# Nanobody mutations against an LprI-like domain protein

The target was a lysozyme inhibitor LprI-like N-terminal domain-containing protein, possibly represented by a single domain. Its site lay across helices bearing a mixture of charged, polar and hydrophobic side chains.

Target sequence: MESHKNTLRGILTVIIIALSSYGTFAQSQTAANIQAGSSYEKADRELNLVYKQILIDYAKQPLFIKKFKIAQRLWVQLRNAELGAKFPETGSYGSAQPMCKSGYLEQLTRERTKFLRVWLTGIQEGDVCSGSVKTK

Starting nanobody sequence: QVQLQESGGGLVQAGGSLRLSCAASGTNIFFNKMGWYRQAPGKEREFVATIYYGGGTNYADSVKGRFTISRDNAKNTVYLQMNSLKPEDTAVYYCAVNEYGLEDDVYWGQGTQVTVSS

The predicted pose of the binder on its target:
């Protein structure tokens, strides 16, 4: 019970927290935009962990590594272009648009991570279409 | 090709302030994770600050409350406002950038010297 035990300090603290919390009860669009950006950052970290683990696991296959790095760079360019197509106007579209852009980037990133994860989990032995993917 | 040009370093007395700038070309900083790092003589390069998509920031403990990272997307430039400088802040400061999804493809500036005298 790490910090939840202060209920009697909490009578005075509740009054102070409640007064502080009036300033924070209305979740601003700025705070929502930051939260959405943080969620995208988490998805990007997961993608990078998967990508880097593939580079480590396949380090003895230099032709695969070369082509795989090219594929990831092209995917990044595609992702940026798809964001631009989804939100083509450059001016302000409303205070929620950063949150919406972050959500779309997160979706695209999680889809890419799922696609790449096959190289880490591998394919059943005997699959003649496994290509570079390791057998499990 | 991505190029980063730092400026704003120099000699300053302890307690003083400096503002570093990092102007980027060949990439749109909007699609990038931007950060500042520093390296004192004989030491390894260490993290200072980063600014994330959506405006969140992170700082090394040694600089929290004194340094502020910010960006101006229209100028394609990232800043480091350094206040209450201490002699231990003396280092070459580097701007770093990488695109989301390509964390290992980091581009570095040439560095700008910050020297804090006591």
């Amino acid at each position: 019970m790490e910090s939840h035990k202060n209920t009697l300090r909490g009578i005075l603290t509740v009054i102070i927290i409640a007064l502080s919390s009036y300033g924070t009860f209305a979740q601003s669009q700025t705070a929502a935009n930051i939260q959405a950006g943080s969620s995208y950052e988490k998805a990007d970290r997961e993608l990078n962990l998967v990508y880097k683990q593939i580079l480590i696991d396949y380090a003895k296959q230099p032709l695969f590594i070369k082509k795989f790095k090219i594929a990831q760079r092209l995917w990044v360019q595609l992702r940026n272009a798809e964001l631009g197509a989804k939100f083509p106007e450059t001016g302000s579209y409303g205070s929620a648009q950063p949150m919406c852009k972050s959500g779309y980037l997160e979706q695209l990133t999680r889809e890419r991570t799922k696609f790449l994860r096959v190289w880490l989990t591998g394919i059943q032995e005997g699959d003649v279409c496994s290509g570079s993917v390791k057998t499990k | 090709q991505v190029q980063l040009q730092e400026s704003g370093g120099g000699l300053v007395q302890a307690g003083g302030s400096l503002r570093l700038s990092c102007a980027a070309s060949g990439t749109n900083i909007f699609f990038n994770k931007m950060g500042w790092y520093r390296q004192a003589p004989g030491k390894e390069r260490e993290f200072v600050a980063t600014i994330y998509y959506g405006g969140g920031t992170n700082y090394a403990d040694s600089v929290k409350g004194r340094f502020t990272i910010s960006r101006d997307n229209a100028k394609n430039t990232v800043y480091l406002q350094m206040n209450s400088l201490k002699p231990e802040d003396t280092a070459v400061y580097y701007c770093a950038v990488n695109e989301y999804g390509l964390e290992d493809d980091v581009y570095w500036g040439q560095g700008t010297q910050v020297t804090v005298s006591s």

All structures and outcomes here were computed, and none was tested experimentally. Residues are numbered sequentially along each chain, without an antibody numbering scheme. Mutations always refer to the binder, and each mutant was built on and compared with the best design so far, called the baseline.

## p.Phe31His

Phe31, in CDR1, packed against target Asn80 and Leu83. Benchmarked against the starting design, the histidine mutant ranked far lower for predicted binding. No reliable pose emerged. A more polar ring may have suited this partly hydrophobic patch poorly.

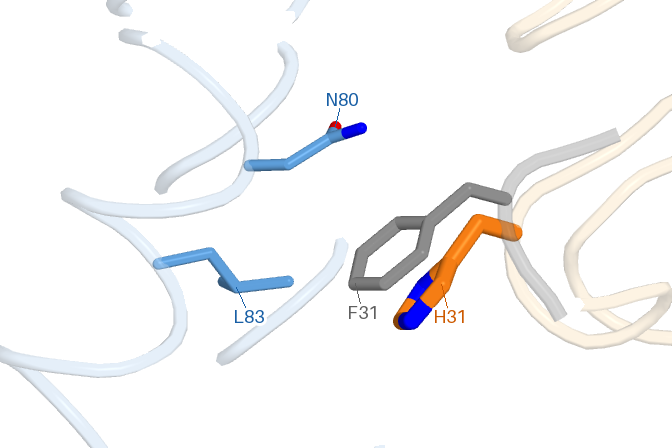
Binder p.Phe31His, laid onto the earlier pose near target Asn80 and Leu83, with the old side chain gray, the new one orange and target residues blue. Only one of the repeated predictions is pictured each time, with dashes for its possible hydrogen bonds; a bond that most other predictions lack is treated as absent in the text.

## p.Phe31Leu

The same phenylalanine, beside target Asn80 and Leu83, was next replaced by leucine. The predicted effect on affinity was strongly beneficial, and this mutant became the baseline.

Leu31 retained only the Asn80 contact. In CDR3, Leu102 gained packing against target Tyr51, and Glu99 exchanged its contacts with target Val76 and Asn80 for a salt bridge to Arg73. Binder Asp104 stopped packing on target Lys52. A smaller, still nonpolar side chain may have let the loops settle more favorably.

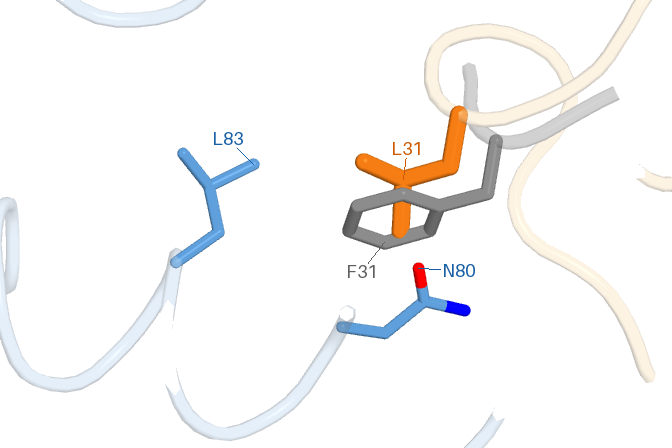
Binder p.Phe31Leu beside target Asn80 and Leu83.

## p.Tyr53Gln + p.Tyr100Ser

Tyr53, in CDR2, rested on target Tyr40, Ser102 and Leu105. Tyr100, in CDR3, packed against target Tyr40, Glu41 and Asp44, hydrogen-bonding to Glu41 and, through its backbone, to Arg79. Once both mutations were introduced, the nanobody became a far weaker binder in the model.

Both replacements hydrogen-bonded to target Asp44, and Ser100 also to Arg79, but of their packing only Gln53 against Tyr40 remained. Polar contacts apparently could not compensate for the lost aromatic surface.

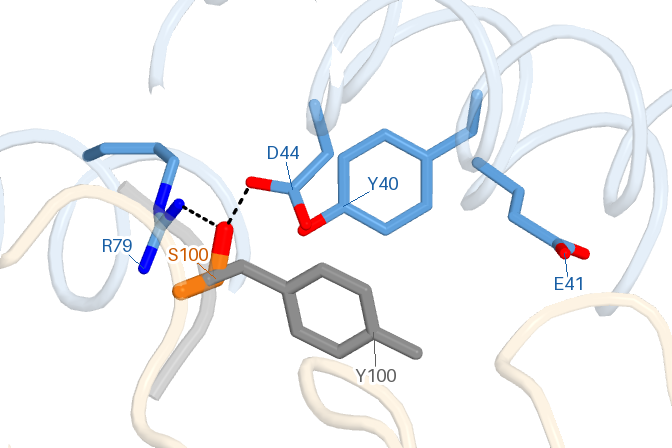
Binder p.Tyr100Ser with target Tyr40, Glu41, Asp44 and Arg79.

## p.Tyr52Ala + p.Tyr53Phe + p.Glu103Pro

In CDR2, Tyr52 packed on target Glu41, and Tyr53 on target Tyr40, Ser102 and Leu105. Glu103, in CDR3, lay against target Asn48 and Lys52, with a backbone hydrogen bond to the former and a salt bridge to the latter, although it was also near the like-charged Asp44. Against the baseline, this mutant ranked far lower for predicted binding. Its pose was uncertain, and no single mutation could be blamed.

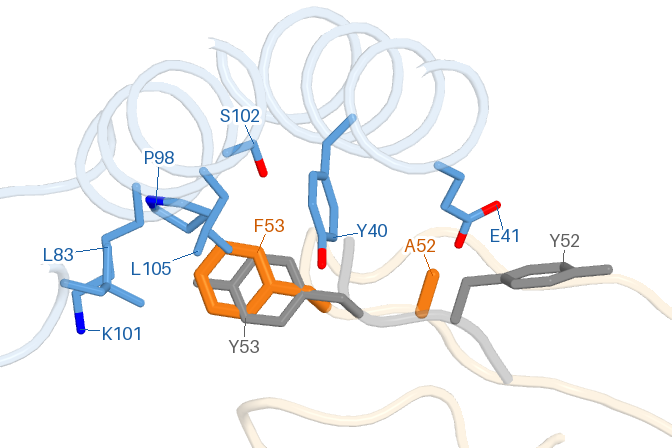
Binder p.Tyr53Phe and p.Tyr52Ala near target Tyr40, Glu41, Ser102 and Leu105.

## p.Phe30Glu + p.Tyr53Phe

Phe30, in CDR1, had no stable target contact, while Tyr53 lay on target Tyr40, Ser102 and Leu105. The computed effect on affinity was beneficial, and both mutations were carried forward.

Glu30 formed a salt bridge with target Lys101. Phe53 kept the tyrosine's packing and also reached that lysine. Charge pairing and ring packing plausibly complemented each other, since lysine offers both a charged tip and a hydrocarbon stem, but their contributions were not separated.

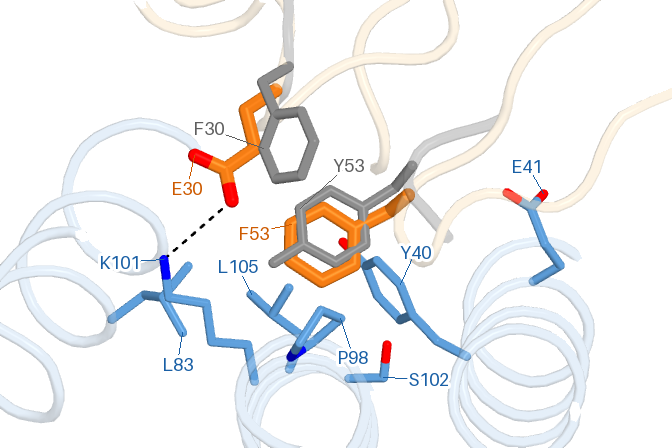
Binder p.Tyr53Phe and p.Phe30Glu near target Tyr40, Lys101, Ser102 and Leu105.

## p.Tyr52Ala + p.Glu103Pro

Tyr52 still contacted target Glu41, and Glu103 engaged target Asn48 and Lys52. With alanine and proline in their places, the nanobody was predicted to bind far more weakly. The model could not place it confidently. Proline lacks both a charge and a backbone amide hydrogen, so it may have disrupted both polar interactions at position 103.

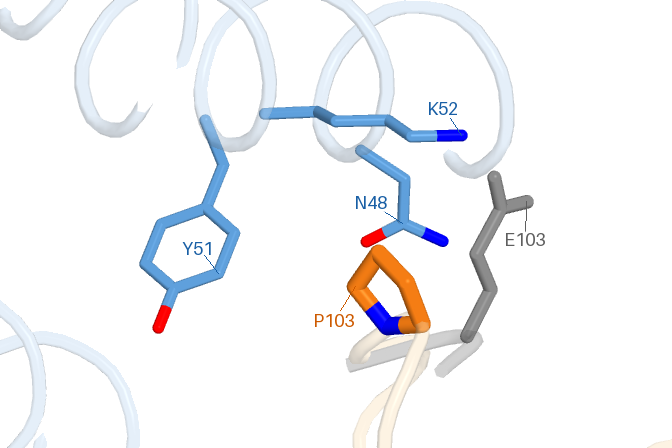
Binder p.Glu103Pro beside target Asn48, Tyr51 and Lys52.

## p.Tyr52Ala + p.Glu99Pro + p.Glu103Pro

This mutant combined those two mutations with replacement of Glu99, the salt-bridge partner of target Arg73. It ranked far below the baseline for predicted binding and again lacked a dependable pose. Two prolines may have constrained CDR3 unfavorably, although the alanine remained a possible cause.

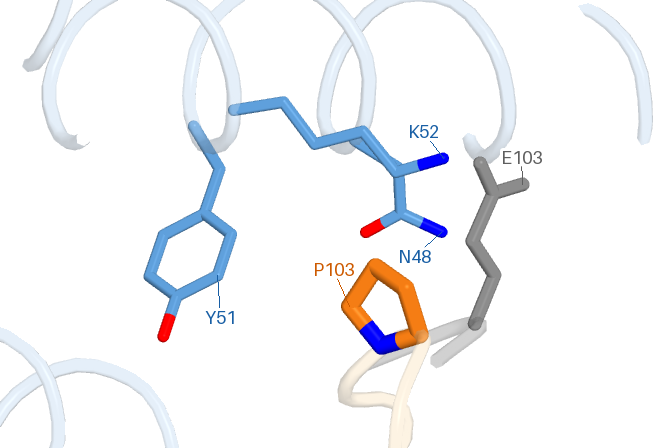
Binder p.Glu103Pro with target Asn48, Tyr51 and Lys52.

## p.Lys33Arg + p.Gly56Tyr + p.Gly101Gln

Lys33, in CDR1, formed a salt bridge with target Asp44, and Gly56, in CDR2, grazed target Ile34. The backbone of Gly101, in CDR3, hydrogen-bonded to target Asp44 and Gln72. The expected effect on affinity was strongly detrimental.

No convincing complex was obtained. Every mutation added bulk, so crowding was plausible, particularly at position 101, where the backbone itself approached the target.

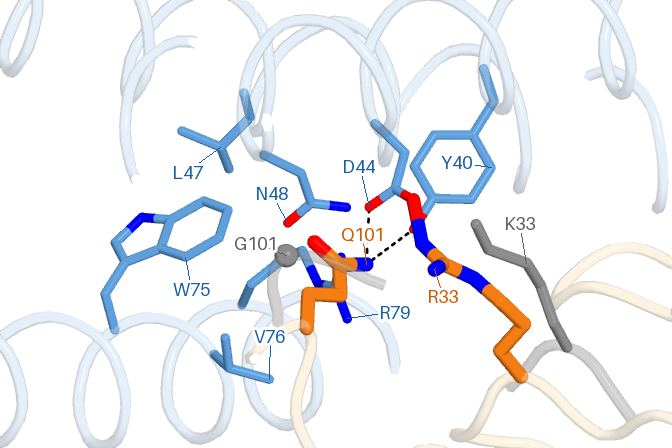
Binder p.Gly101Gln and p.Lys33Arg near target Asp44, Leu47, Asn48 and Arg79.

## p.Glu99Pro + p.Glu103Pro

These glutamates paired with target Arg73 and Lys52, respectively, and Glu103 also contacted target Asn48. Once both became proline, the nanobody was a far weaker binder by prediction, with no trustworthy pose. Tyr52 was intact here, leaving p.Glu103Pro as the common feature of the proline mutants so far.

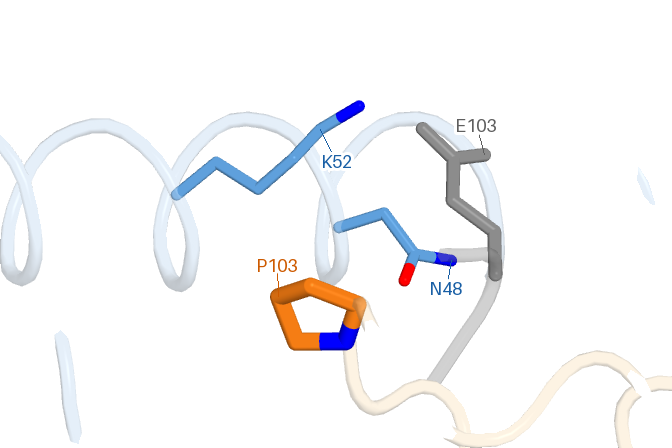
Binder p.Glu103Pro, laid onto the earlier pose beside target Asn48 and Lys52.

## p.Tyr52Ala + p.Asn98Leu + p.Glu99Pro

Tyr52 packed on target Glu41, Asn98 in CDR3 made no persistent contact, and Glu99 paired with target Arg73. Benchmarked against the baseline, this mutant ranked higher for predicted binding, and all three mutations were retained.

Ala52 only brushed Glu41, and neither Leu98 nor Pro99 steadily touched the target. Binder Lys33 lost its salt bridge to target Asp44, which Glu103 approached again. These contacts did not explain the gain, though a better-shaped CDR3 might have. The tolerance of Ala52 and Pro99 further implicated Pro103 in the earlier losses, although it was never tested alone.

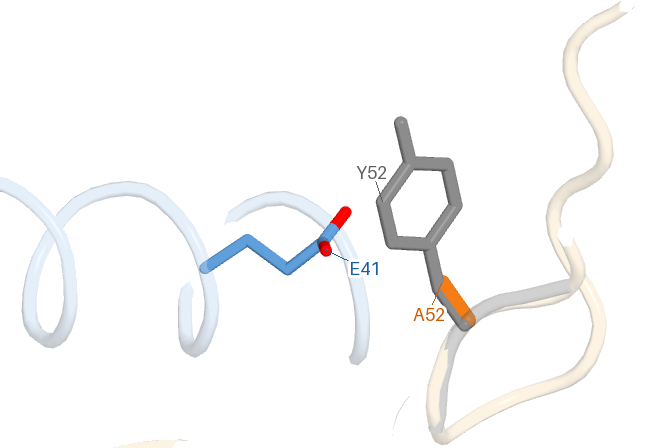
Binder p.Tyr52Ala beside target Glu41.

## p.Ala52Ser + p.Gly54Thr + p.Asp104Leu

Ala52 lightly touched target Glu41, and Gly54, also in CDR2, skimmed target Asn33, Ile34 and Pro98. Asp104, in CDR3, now had a salt bridge to target Lys52. The modelled effect on affinity was strongly detrimental.

Ser52 remained marginal, Thr54 pressed against target Gly37, and Leu104 packed on target Lys52 without pairing with its charge. Binder Leu102 lost target Tyr51. The missing salt bridge or added CDR2 bulk could have been responsible.

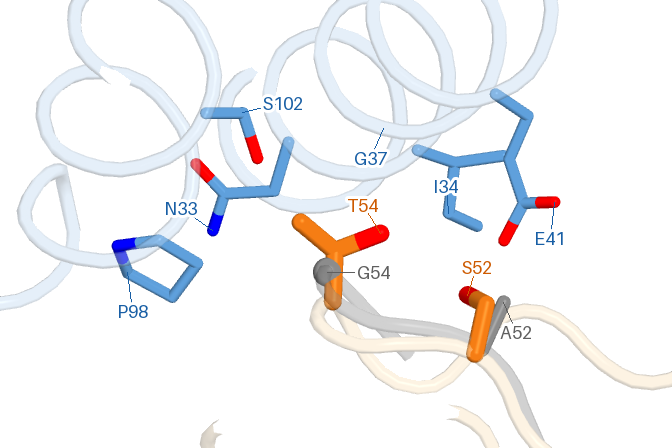
Binder p.Gly54Thr and p.Ala52Ser near target Asn33, Ile34, Gly37 and Glu41.

## p.Tyr100His

Tyr100 lay across target Tyr40, Glu41 and Asp44, with hydrogen bonds to Glu41 and, from its backbone, Arg79. With histidine there, the nanobody became a far weaker binder in the prediction, and its placement was unresolved. This single mutation showed the position's sensitivity: the smaller ring probably could not reproduce tyrosine's combination of broad packing and hydrogen-bonding reach.

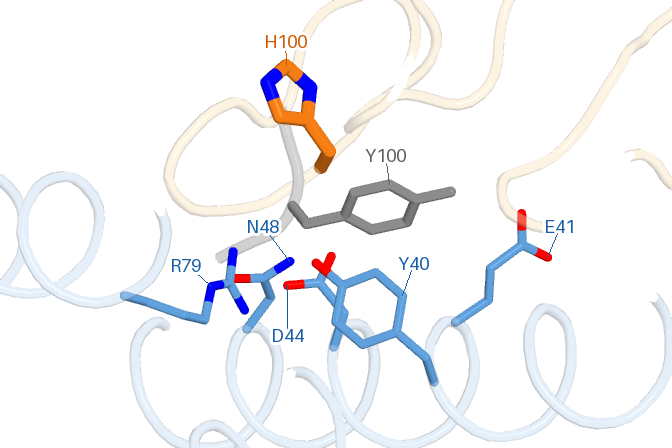
Binder p.Tyr100His among target Tyr40, Glu41, Asp44 and Arg79.

## p.Ala52Thr + p.Phe53Pro

Ala52 scarcely met target Glu41, whereas Phe53 packed against target Tyr40, Lys101, Ser102 and Leu105. Relative to the baseline, the mutant ranked far lower for predicted binding.

Thr52 packed on Glu41, but Pro53 merely grazed target Pro98 and Ser102. CDR1 gained contacts with target Gln97 and Leu83, while CDR3 lost its packing on target Tyr51 and backbone bond to Asn48. Removing the aromatic ring likely disturbed the wider fit.

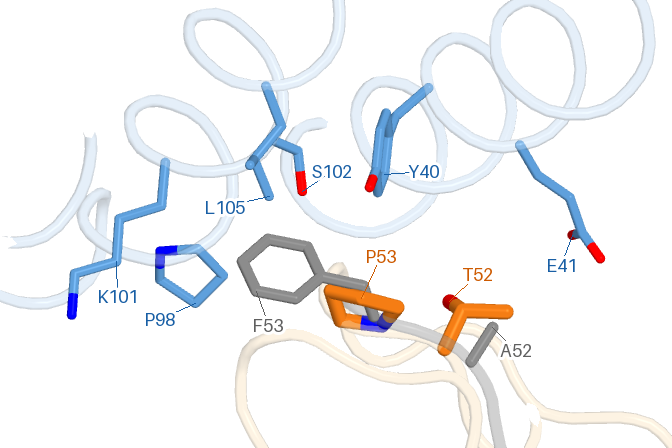
Binder p.Phe53Pro and p.Ala52Thr near target Tyr40, Glu41, Pro98 and Ser102.

## p.Gly101Ser + p.Glu103Gln

The Gly101 backbone bonded to target Asp44 and Gln72. Glu103 engaged target Asn48 and Lys52 while lying near Asp44. The predicted effect on affinity was detrimental.

Ser101 hydrogen-bonded to target Asp44 and Arg79 but no longer to Gln72, and Gln103 made no lasting contact. Binder Tyr100 lost its bond to Arg79, and Leu102 left target Tyr51 and Gln72. Any relief of charge repulsion was apparently outweighed by the loop's lost interactions.

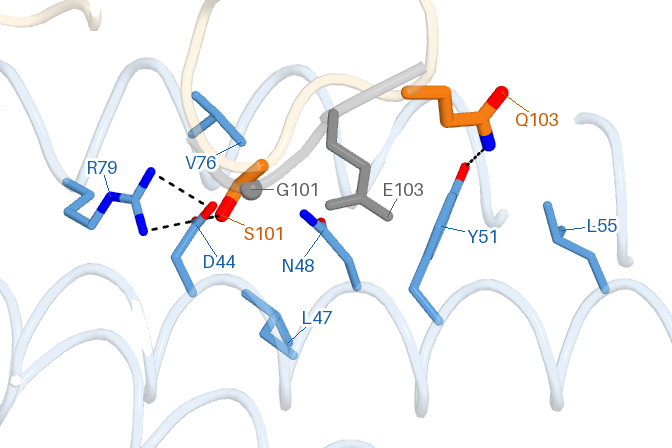
Binder p.Gly101Ser and p.Glu103Gln near target Asp44, Asn48, Tyr51 and Arg79.

## p.Tyr100Phe + p.Leu102Val

Tyr100 combined packing with hydrogen bonds to target Glu41 and Arg79, and Leu102 nestled against target Tyr51, Gln72, Arg73 and Val76. Once both were replaced, the nanobody was expected to be a far weaker binder.

Phe100 preserved the packing but neither hydrogen bond. Val102 only brushed target Asn48 and Val76, and binder Glu103 lost its backbone bond to Asn48. Although both mutations were conservative, the hydroxyl, the leucine's length, or both seemed to matter.

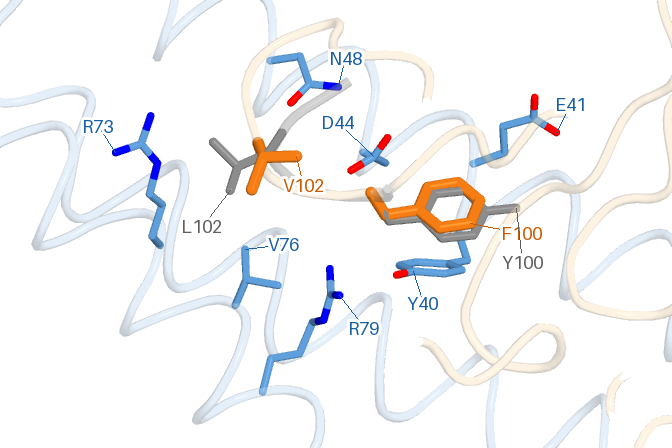
Binder p.Tyr100Phe and p.Leu102Val near target Tyr40, Glu41, Arg73 and Val76.

## p.Gly54Arg + p.Asp104Lys

Gly54 just reached target Asn33, Ile34 and Pro98, and Asp104 paired with target Lys52. Benchmarked against the baseline, the mutant ranked far lower for predicted binding and had no well-defined pose. Arginine may have crowded the target, while Lys104 would have faced a like charge.

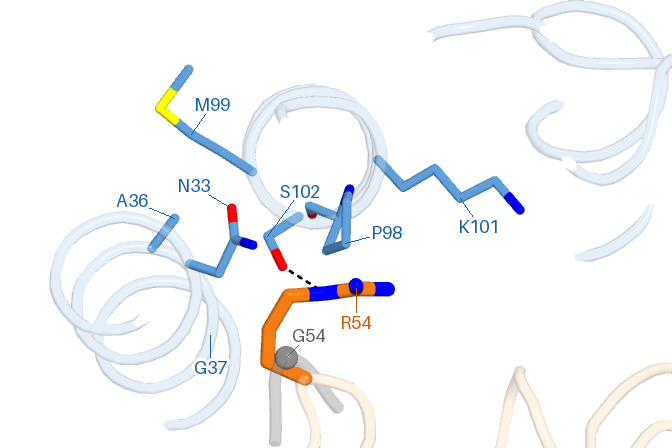
Binder p.Gly54Arg near target Asn33, Gly37 and Pro98.

## The resulting design and its interface

The best design carried p.Phe30Glu + p.Phe31Leu + p.Tyr52Ala + p.Tyr53Phe + p.Asn98Leu + p.Glu99Pro. It ranked far above the start for predicted binding, with a confidently modelled interface in which binder Lys33 paired with target Glu41.

Final nanobody sequence: QVQLQESGGGLVQAGGSLRLSCAASGTNIELNKMGWYRQAPGKEREFVATIAFGGGTNYADSVKGRFTISRDNAKNTVYLQMNSLKPEDTAVYYCAVLPYGLEDDVYWGQGTQVTVSS

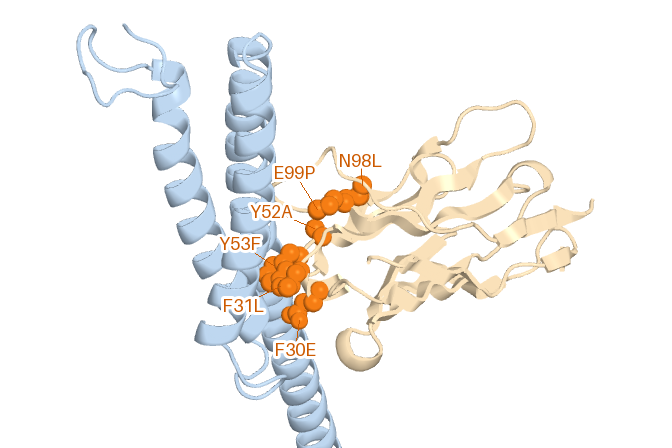
The final complex, with the target pale blue, the binder pale orange and side chains differing from the start shown as orange spheres.

The predictions favored aromatic residues on target Tyr40: phenylalanine at binder position 53, extending to target Lys101 and Leu105, and tyrosine at 100, hydrogen-bonding to target Glu41. In CDR3 they also favored glycine at 101, allowing backbone bonds to target Asp44 and Gln72, and leucine at 102, reaching target Tyr51 and Val76. In CDR1, leucine suited position 31 beside target Asn80. Acidic residues at 30, facing target Lys101, and at 103 and 104, facing target Lys52, completed the interface.

The predictions disfavored histidine at 31 or 100. On the less direct evidence of combined mutations, they also argued against losing the ring at 53, shortening Leu102, enlarging Gly54 or Gly101, placing proline at 103, and removing the negative charges that faced target Lys52.